The binder covers a largely hydrophobic surface, built from a helix, loops and strands, on a DUF192 domain-containing protein from Candidatus Woesearchaeota. The binder is a nanobody, numbered sequentially along its chain. All structures and binding effects here are a model's predictions, not measurements.

Target: MAYMDTVMIKNASKGIVISEAARLCTSRASKIRGLMFSQPKDLVFAFKEEQPISLHMLFVFFPIDVVFLNSEMRVTGLRKGAMPFASLIRGHGKYVLELRAGTIARTKVGVGDGVEIRVSANAYPEHI

Starting nanobody: EVQLVESGGGLVQAGGFLRLSCELRGSTSDFNAVAWFRQAPGKEREFVAGMAWRTAYAEFVKGRFTISRDNAKSTVYLQMSSLKPEDTAIYFCARFDLDSDSDLPYTFSYWGRGTQVTVSS

The starting nanobody is the first lead, and each mutant is made from and compared with the current lead. Residues are the nanobody's unless marked as the target's.

## Mutant 1

Do S to Y at position 100 and D to G at 103, both in CDR3, disrupt association with the target?

Prediction: No, association is essentially unaffected, so the lead stays. Position 100 trades a backbone hydrogen bond to target R28 for packing against target I32, perhaps an even exchange. Position 103 only grazes the target either way.

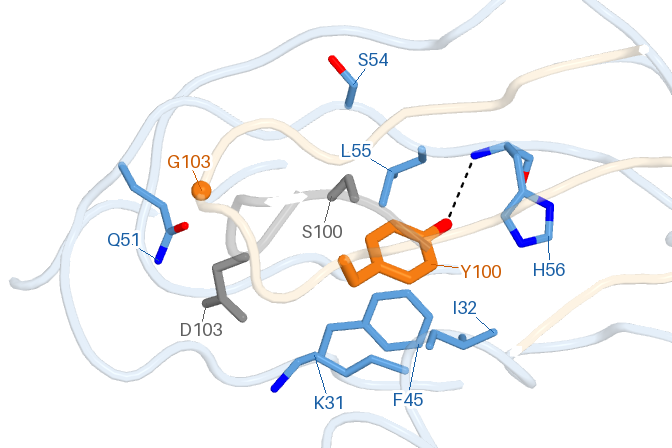
Overlay of the mutations at 100 and 103 near target K31, I32 and Q51, with old side chains gray, new ones orange and target residues blue. Only one of the repeated predictions is pictured each time, with dashes for its possible hydrogen bonds; the description keeps to bonds found in a majority of the models.

## Mutant 2

Is binding gained or reduced with Y to W at position 106 and T to P at 107, in CDR3?

Prediction: Gained, and this becomes the current lead. Y106 skims target L88, while W106 has no steady contact. P107 keeps threonine's contact with target H56 but loses target L58. The contacts don't explain the gain, though proline may stiffen the loop.

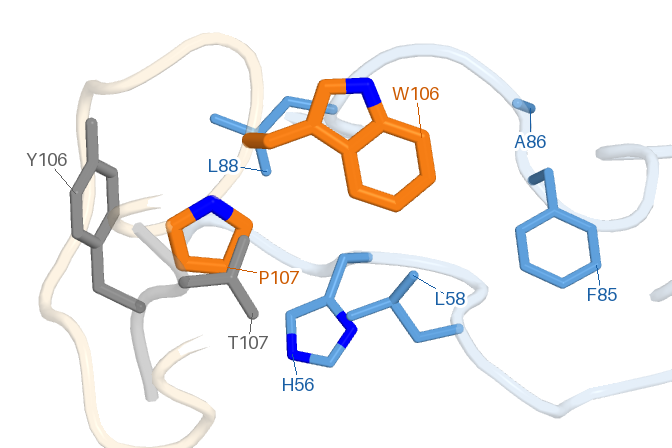
Overlay of Y to W at 106 and T to P at 107 near target H56, L58 and L88.

## Mutant 3

Would A to P at position 33, R to G at 54 and P to S at 107 damage the interface?

Prediction: Yes, binding likely suffers badly, with no reliable pose. In the lead, A33 meets target F59, R54 packs on target F37 and hydrogen-bonds to its backbone, and P107 meets target H56. All three CDRs change, so blame cannot be assigned.

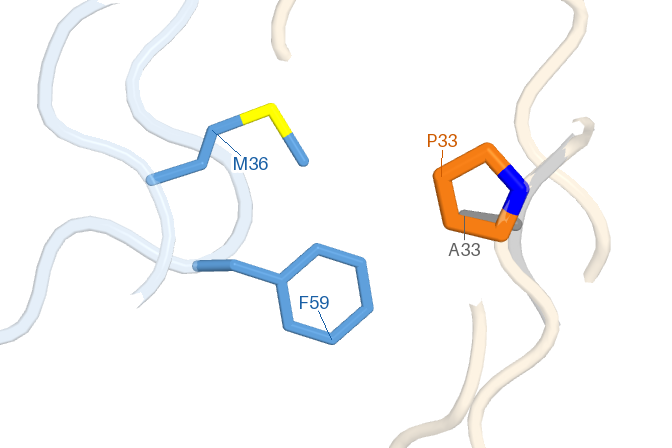
Overlay of A to P at 33 beside target M36 and F59.

## Mutant 4

Does A to I at position 33, in CDR1, disrupt association?

Prediction: Yes, severely. Alanine sits against target F59, but with isoleucine no convincing complex forms. The branched side chain may not fit this lead's binding arrangement.

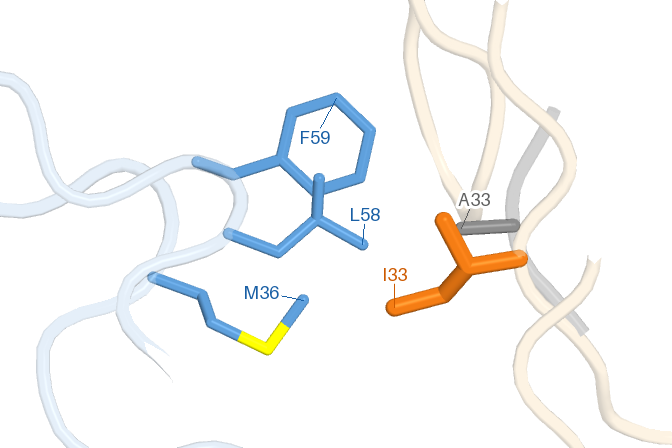
A to I at 33 near target M36, L58 and F59.

## Mutant 5

Is binding gained or reduced with T to A at position 55, in CDR2?

Prediction: Reduced. A light touch on target F37 disappears, and L98 moves from target M36 to target I32. Threonine may help position the loop.

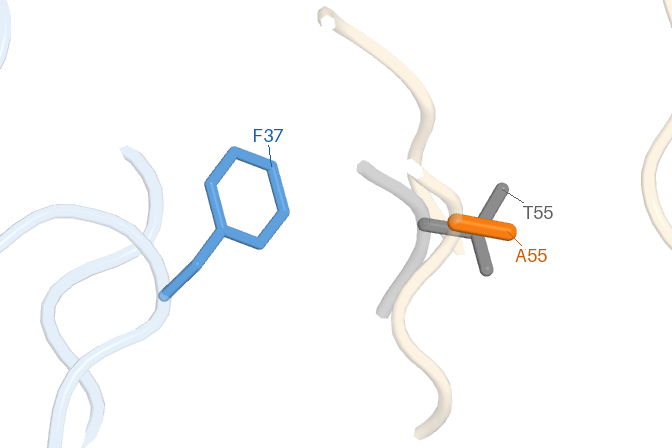
T to A at 55 near target F37.

## Mutant 6

Would T to S at position 28 with A to I at 33, both in CDR1, damage the interface?

Prediction: Yes, binding likely suffers, and the pose is uncertain. T28 has no steady target contact, and changing it apparently fails to make room for isoleucine near target F59.

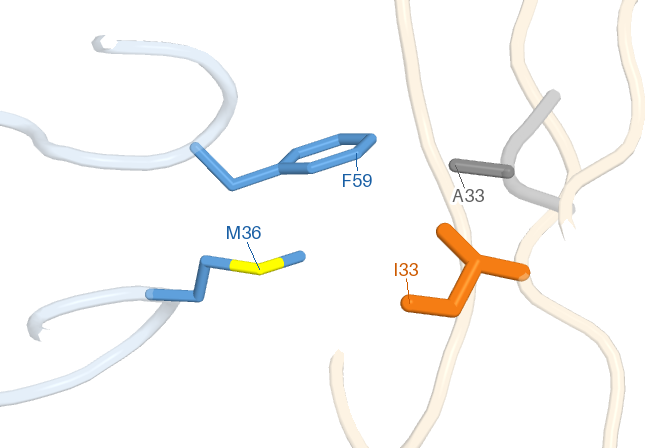
A to I at 33 near target M36 and F59.

## Mutant 7

Do R to L at position 54, A to L at 56 and S to L at 102 disrupt association?

Prediction: Yes, severely, leaving no dependable pose. Leucine cannot make arginine's side-chain hydrogen bonds, and may crowd the spot where A56 meets target F37 and F61. S102 has no steady contact to lose.

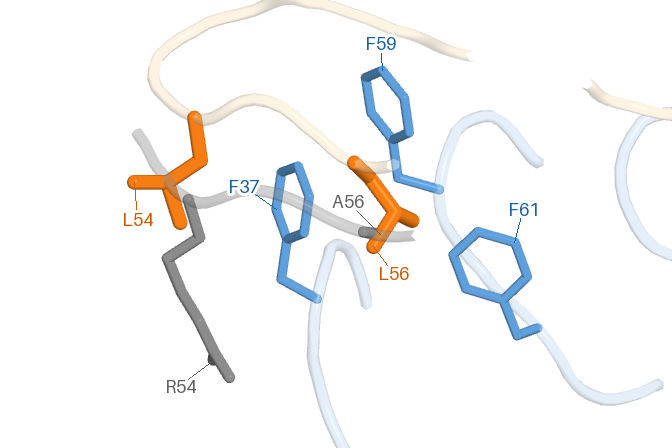
The leucine mutations at 54 and 56 near target F37, F59 and F61.

## Mutant 8

Is binding gained or reduced with A to I at position 33, L to D at 104 and F to A at 108?

Prediction: Greatly gained, and all three carry forward into a new lead. The pose shifts, and I33 reaches target F37 as well as target F59. Framework F37 and CDR3's F96 also gain target F59, while L98 gains target I32.

Positions 104 and 108 have no steady target contact before or after. Since isoleucine alone fares poorly, they may reshape CDR3 to allow a pose that accommodates it.

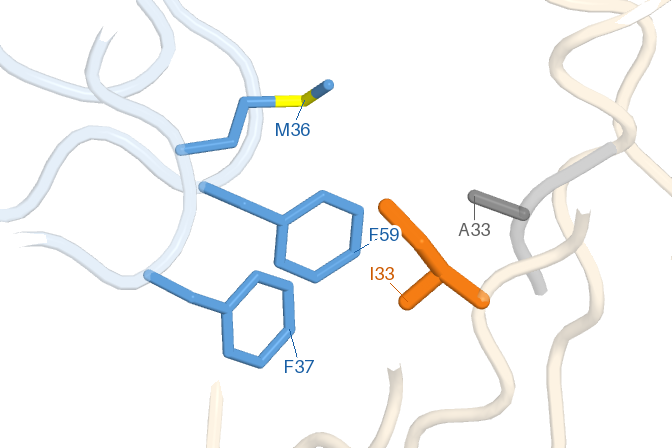
A to I at 33 near target M36, F37 and F59.

## Mutant 9

Would S to G at position 102, in CDR3, damage the interface?

Prediction: No, binding likely holds, and the lead stays. Neither residue steadily touches the target, so the hydroxyl seems dispensable.

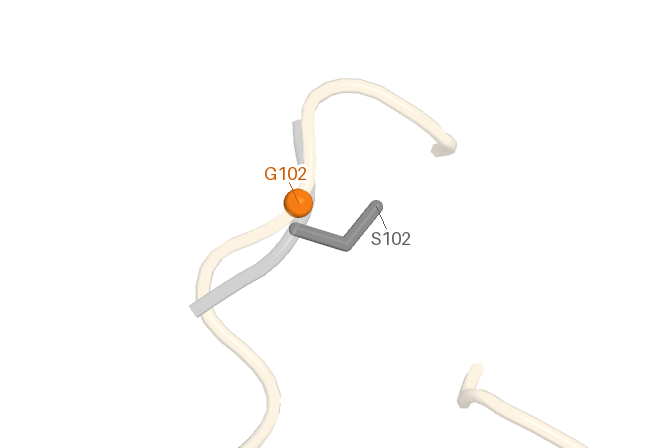
S to G at 102, with no target residue close enough to draw.

## Mutant 10

Do F to S at position 31, in CDR1, and G to Y at 50, in CDR2, disrupt association?

Prediction: Yes, severely, with no settled pose. Serine removes a ring that lies against target I32 and R33. Tyrosine adds bulk where glycine just brushes target F37. Either could be responsible.

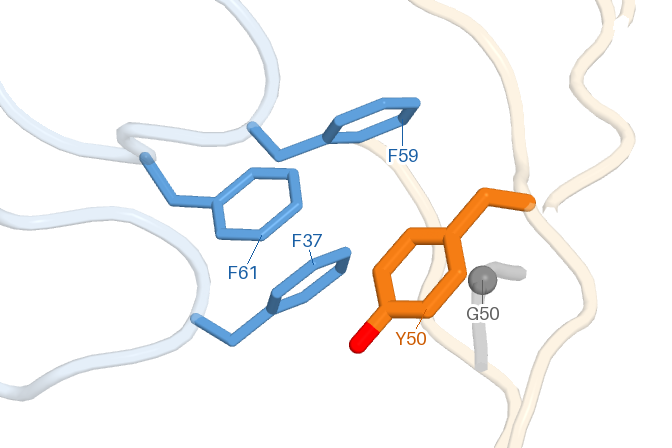
G to Y at 50 near target F37, F59 and F61.

## Mutant 11

Is binding gained or reduced with F to L at position 31, R to K at 54 and P to F at 105?

Prediction: Greatly reduced. L31 loses target I32 and R33, though K54 still meets target F37. Position 105 leaves target S54 and L88 for target K31, I32 and F47. I33 loses target F37, framework F37 loses target F59, and W106 loses target L58, suggesting that the hydrophobic center loosens.

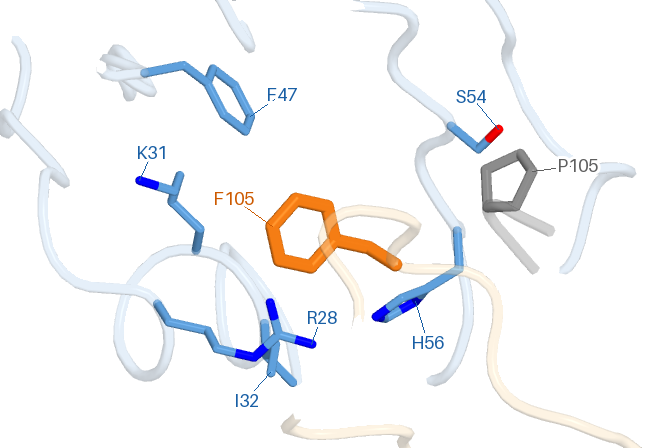
Overlay of P to F at 105 near target K31, I32, F47 and S54.

## Mutant 12

Would G to V at position 50 and W to Q at 53, in CDR2, damage the interface?

Prediction: Yes, binding likely suffers badly, and no credible pose emerges. Tryptophan covers target R33, M36 and F37, which the smaller, polar glutamine probably cannot match. Valine may also crowd position 50.

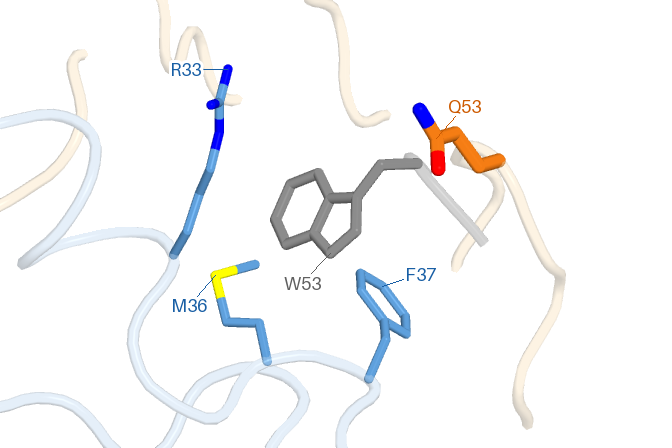
W to Q at 53 near target R33, M36 and F37.

## Mutant 13

Does L to P at position 98, in CDR3, disrupt association?

Prediction: Yes, severely, without a trustworthy pose. Leucine rests on target I32 and M36. Proline has less reach and restricts the backbone, so it may spoil both packing and loop shape.

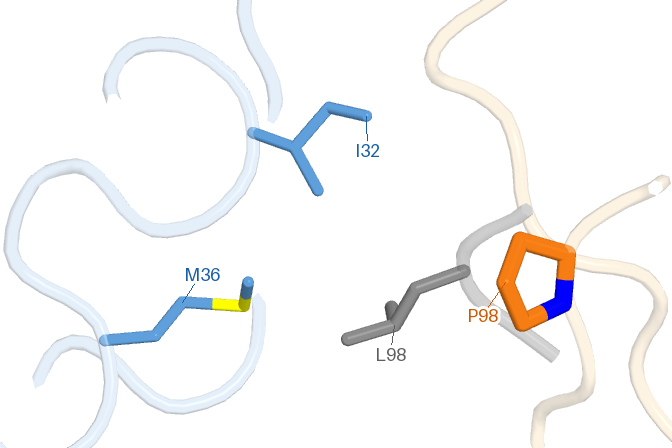
Overlay of L to P at 98 beside target I32 and M36.

## Mutant 14

Is binding gained or reduced with W to Q at position 53 and T to Y at 55?

Prediction: Greatly reduced, with the placement unresolved. The ring covering target R33, M36 and F37 is gone again, and tyrosine at a position that only skims target F37 does not compensate. W53 looks important, though it is never changed alone.

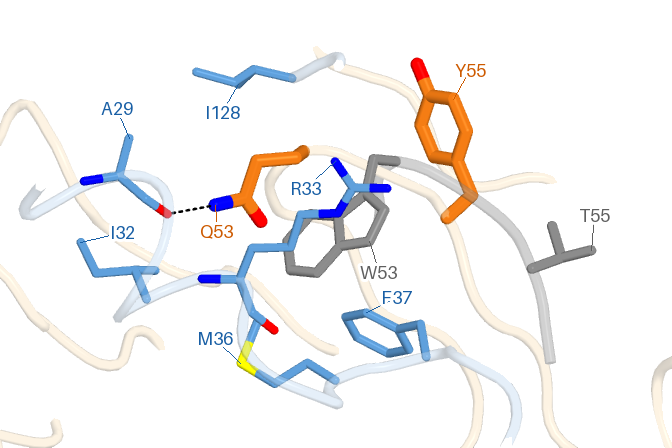
W to Q at 53 and T to Y at 55 near target R33, M36 and F37.

## Mutant 15

Would A to F at position 52, in CDR2, damage the interface?

Prediction: No, it likely benefits binding, and this becomes the current lead. Alanine reaches only target F37, whereas phenylalanine also covers target R33 and M36, plausibly filling spare room. I33 gains target M36, and W53 swaps packing on that methionine for a hydrogen bond to its backbone. The gain comes despite S100 losing its hydrogen bond to target R28 and W106 losing target S87.

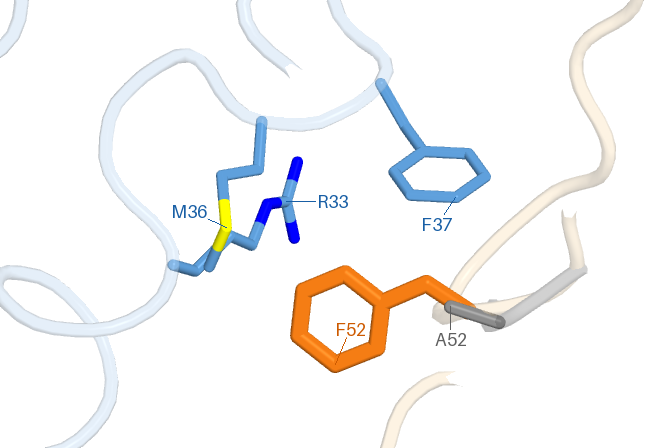
A to F at 52 near target R33, M36 and F37.

## Mutant 16

Does A to I at position 56, in CDR2, disrupt association?

Prediction: Yes, association is weakened. Both residues meet target F37 and F61, and R54 even gains a hydrogen bond to the backbone of target F37. The contacts don't account for the loss, but the space may be tight for isoleucine.

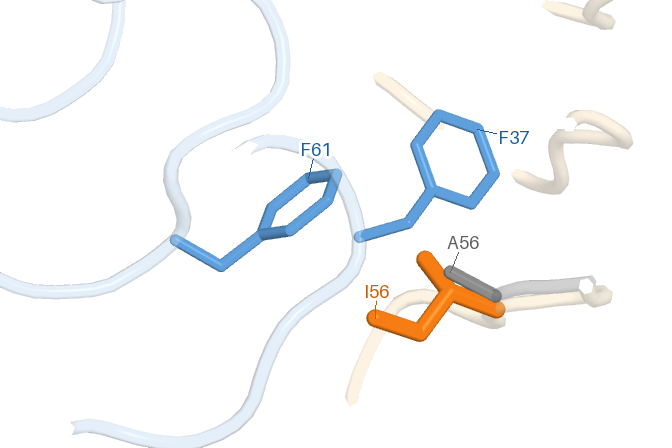
A to I at 56 near target F37 and F61.

## Mutant 17

Is binding gained or reduced with F to Y at position 96, in CDR3?

Prediction: Neither; it is about unchanged, so the lead stays. Both rings pack against target L58 and F59, and the hydroxyl seems merely tolerated.

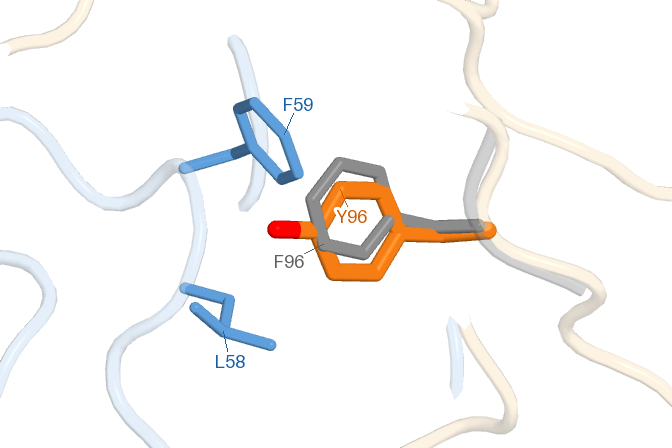
F to Y at 96 near target L58 and F59.

## Mutant 18

Would F to A at position 52, R to G at 54 and F to L at 96 damage the interface?

Prediction: Yes, binding likely suffers badly, with no clear pose. The two CDR2 mutations strip side chains from around target F37, while position 96 loses its ring against target L58 and F59. Their separate costs are unknown.

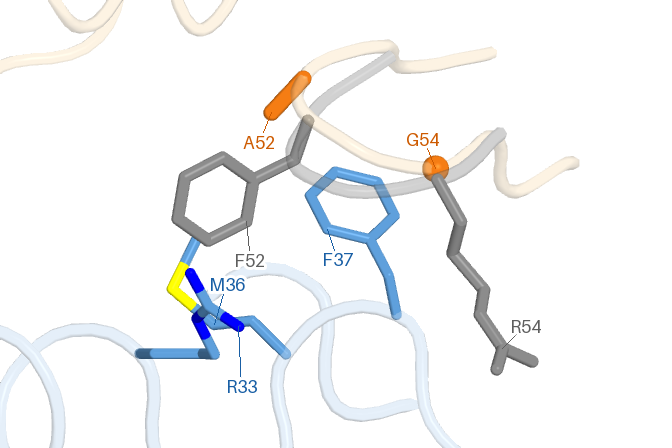
F to A at 52 and R to G at 54 near target R33, M36 and F37.

## What this target wants

The best design is mutant 15, predicted to bind far better than the start through a confidently modelled interface. It carries I33, F52, D104, W106, P107 and A108.

Final nanobody: EVQLVESGGGLVQAGGFLRLSCELRGSTSDFNIVAWFRQAPGKEREFVAGMFWRTAYAEFVKGRFTISRDNAKSTVYLQMSSLKPEDTAIYFCARFDLDSDSDDPWPASYWGRGTQVTVSS

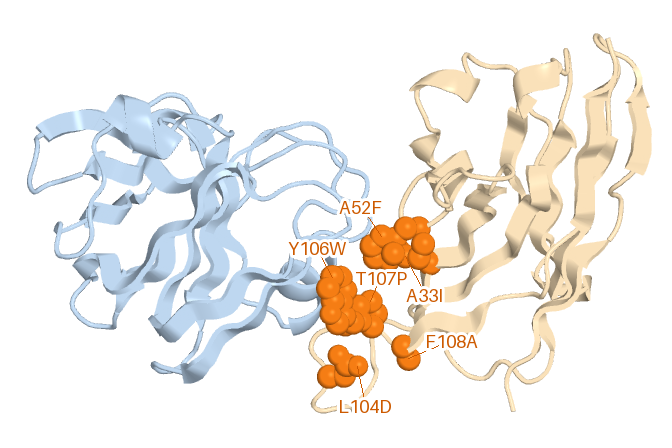
The final complex, with the target pale blue, the nanobody pale orange and side chains that differ from the start as orange spheres.

The predictions favor broad hydrophobic coverage. Aromatic F52 and W53 cover target R33, M36 and F37, with R54 also against target F37. F31 and L98 meet target I32. Target F59 is surrounded by I33, A35, framework F37 and F47, and a ring at 96, either F or Y. P105, W106 and P107 together cover target S54, H56, L58 and L88.

Extra bulk is favored only selectively. Phenylalanine suits 52, but alanine is preferred to isoleucine at 56, and isoleucine at 33 is favored only alongside the mutations at 104 and 108. Position 102 accepts serine or glycine. The predictions argue against proline at 98 and alanine at 55 and, less certainly because these mutations come in combination, against enlarging G50 or replacing F31, W53 or R54.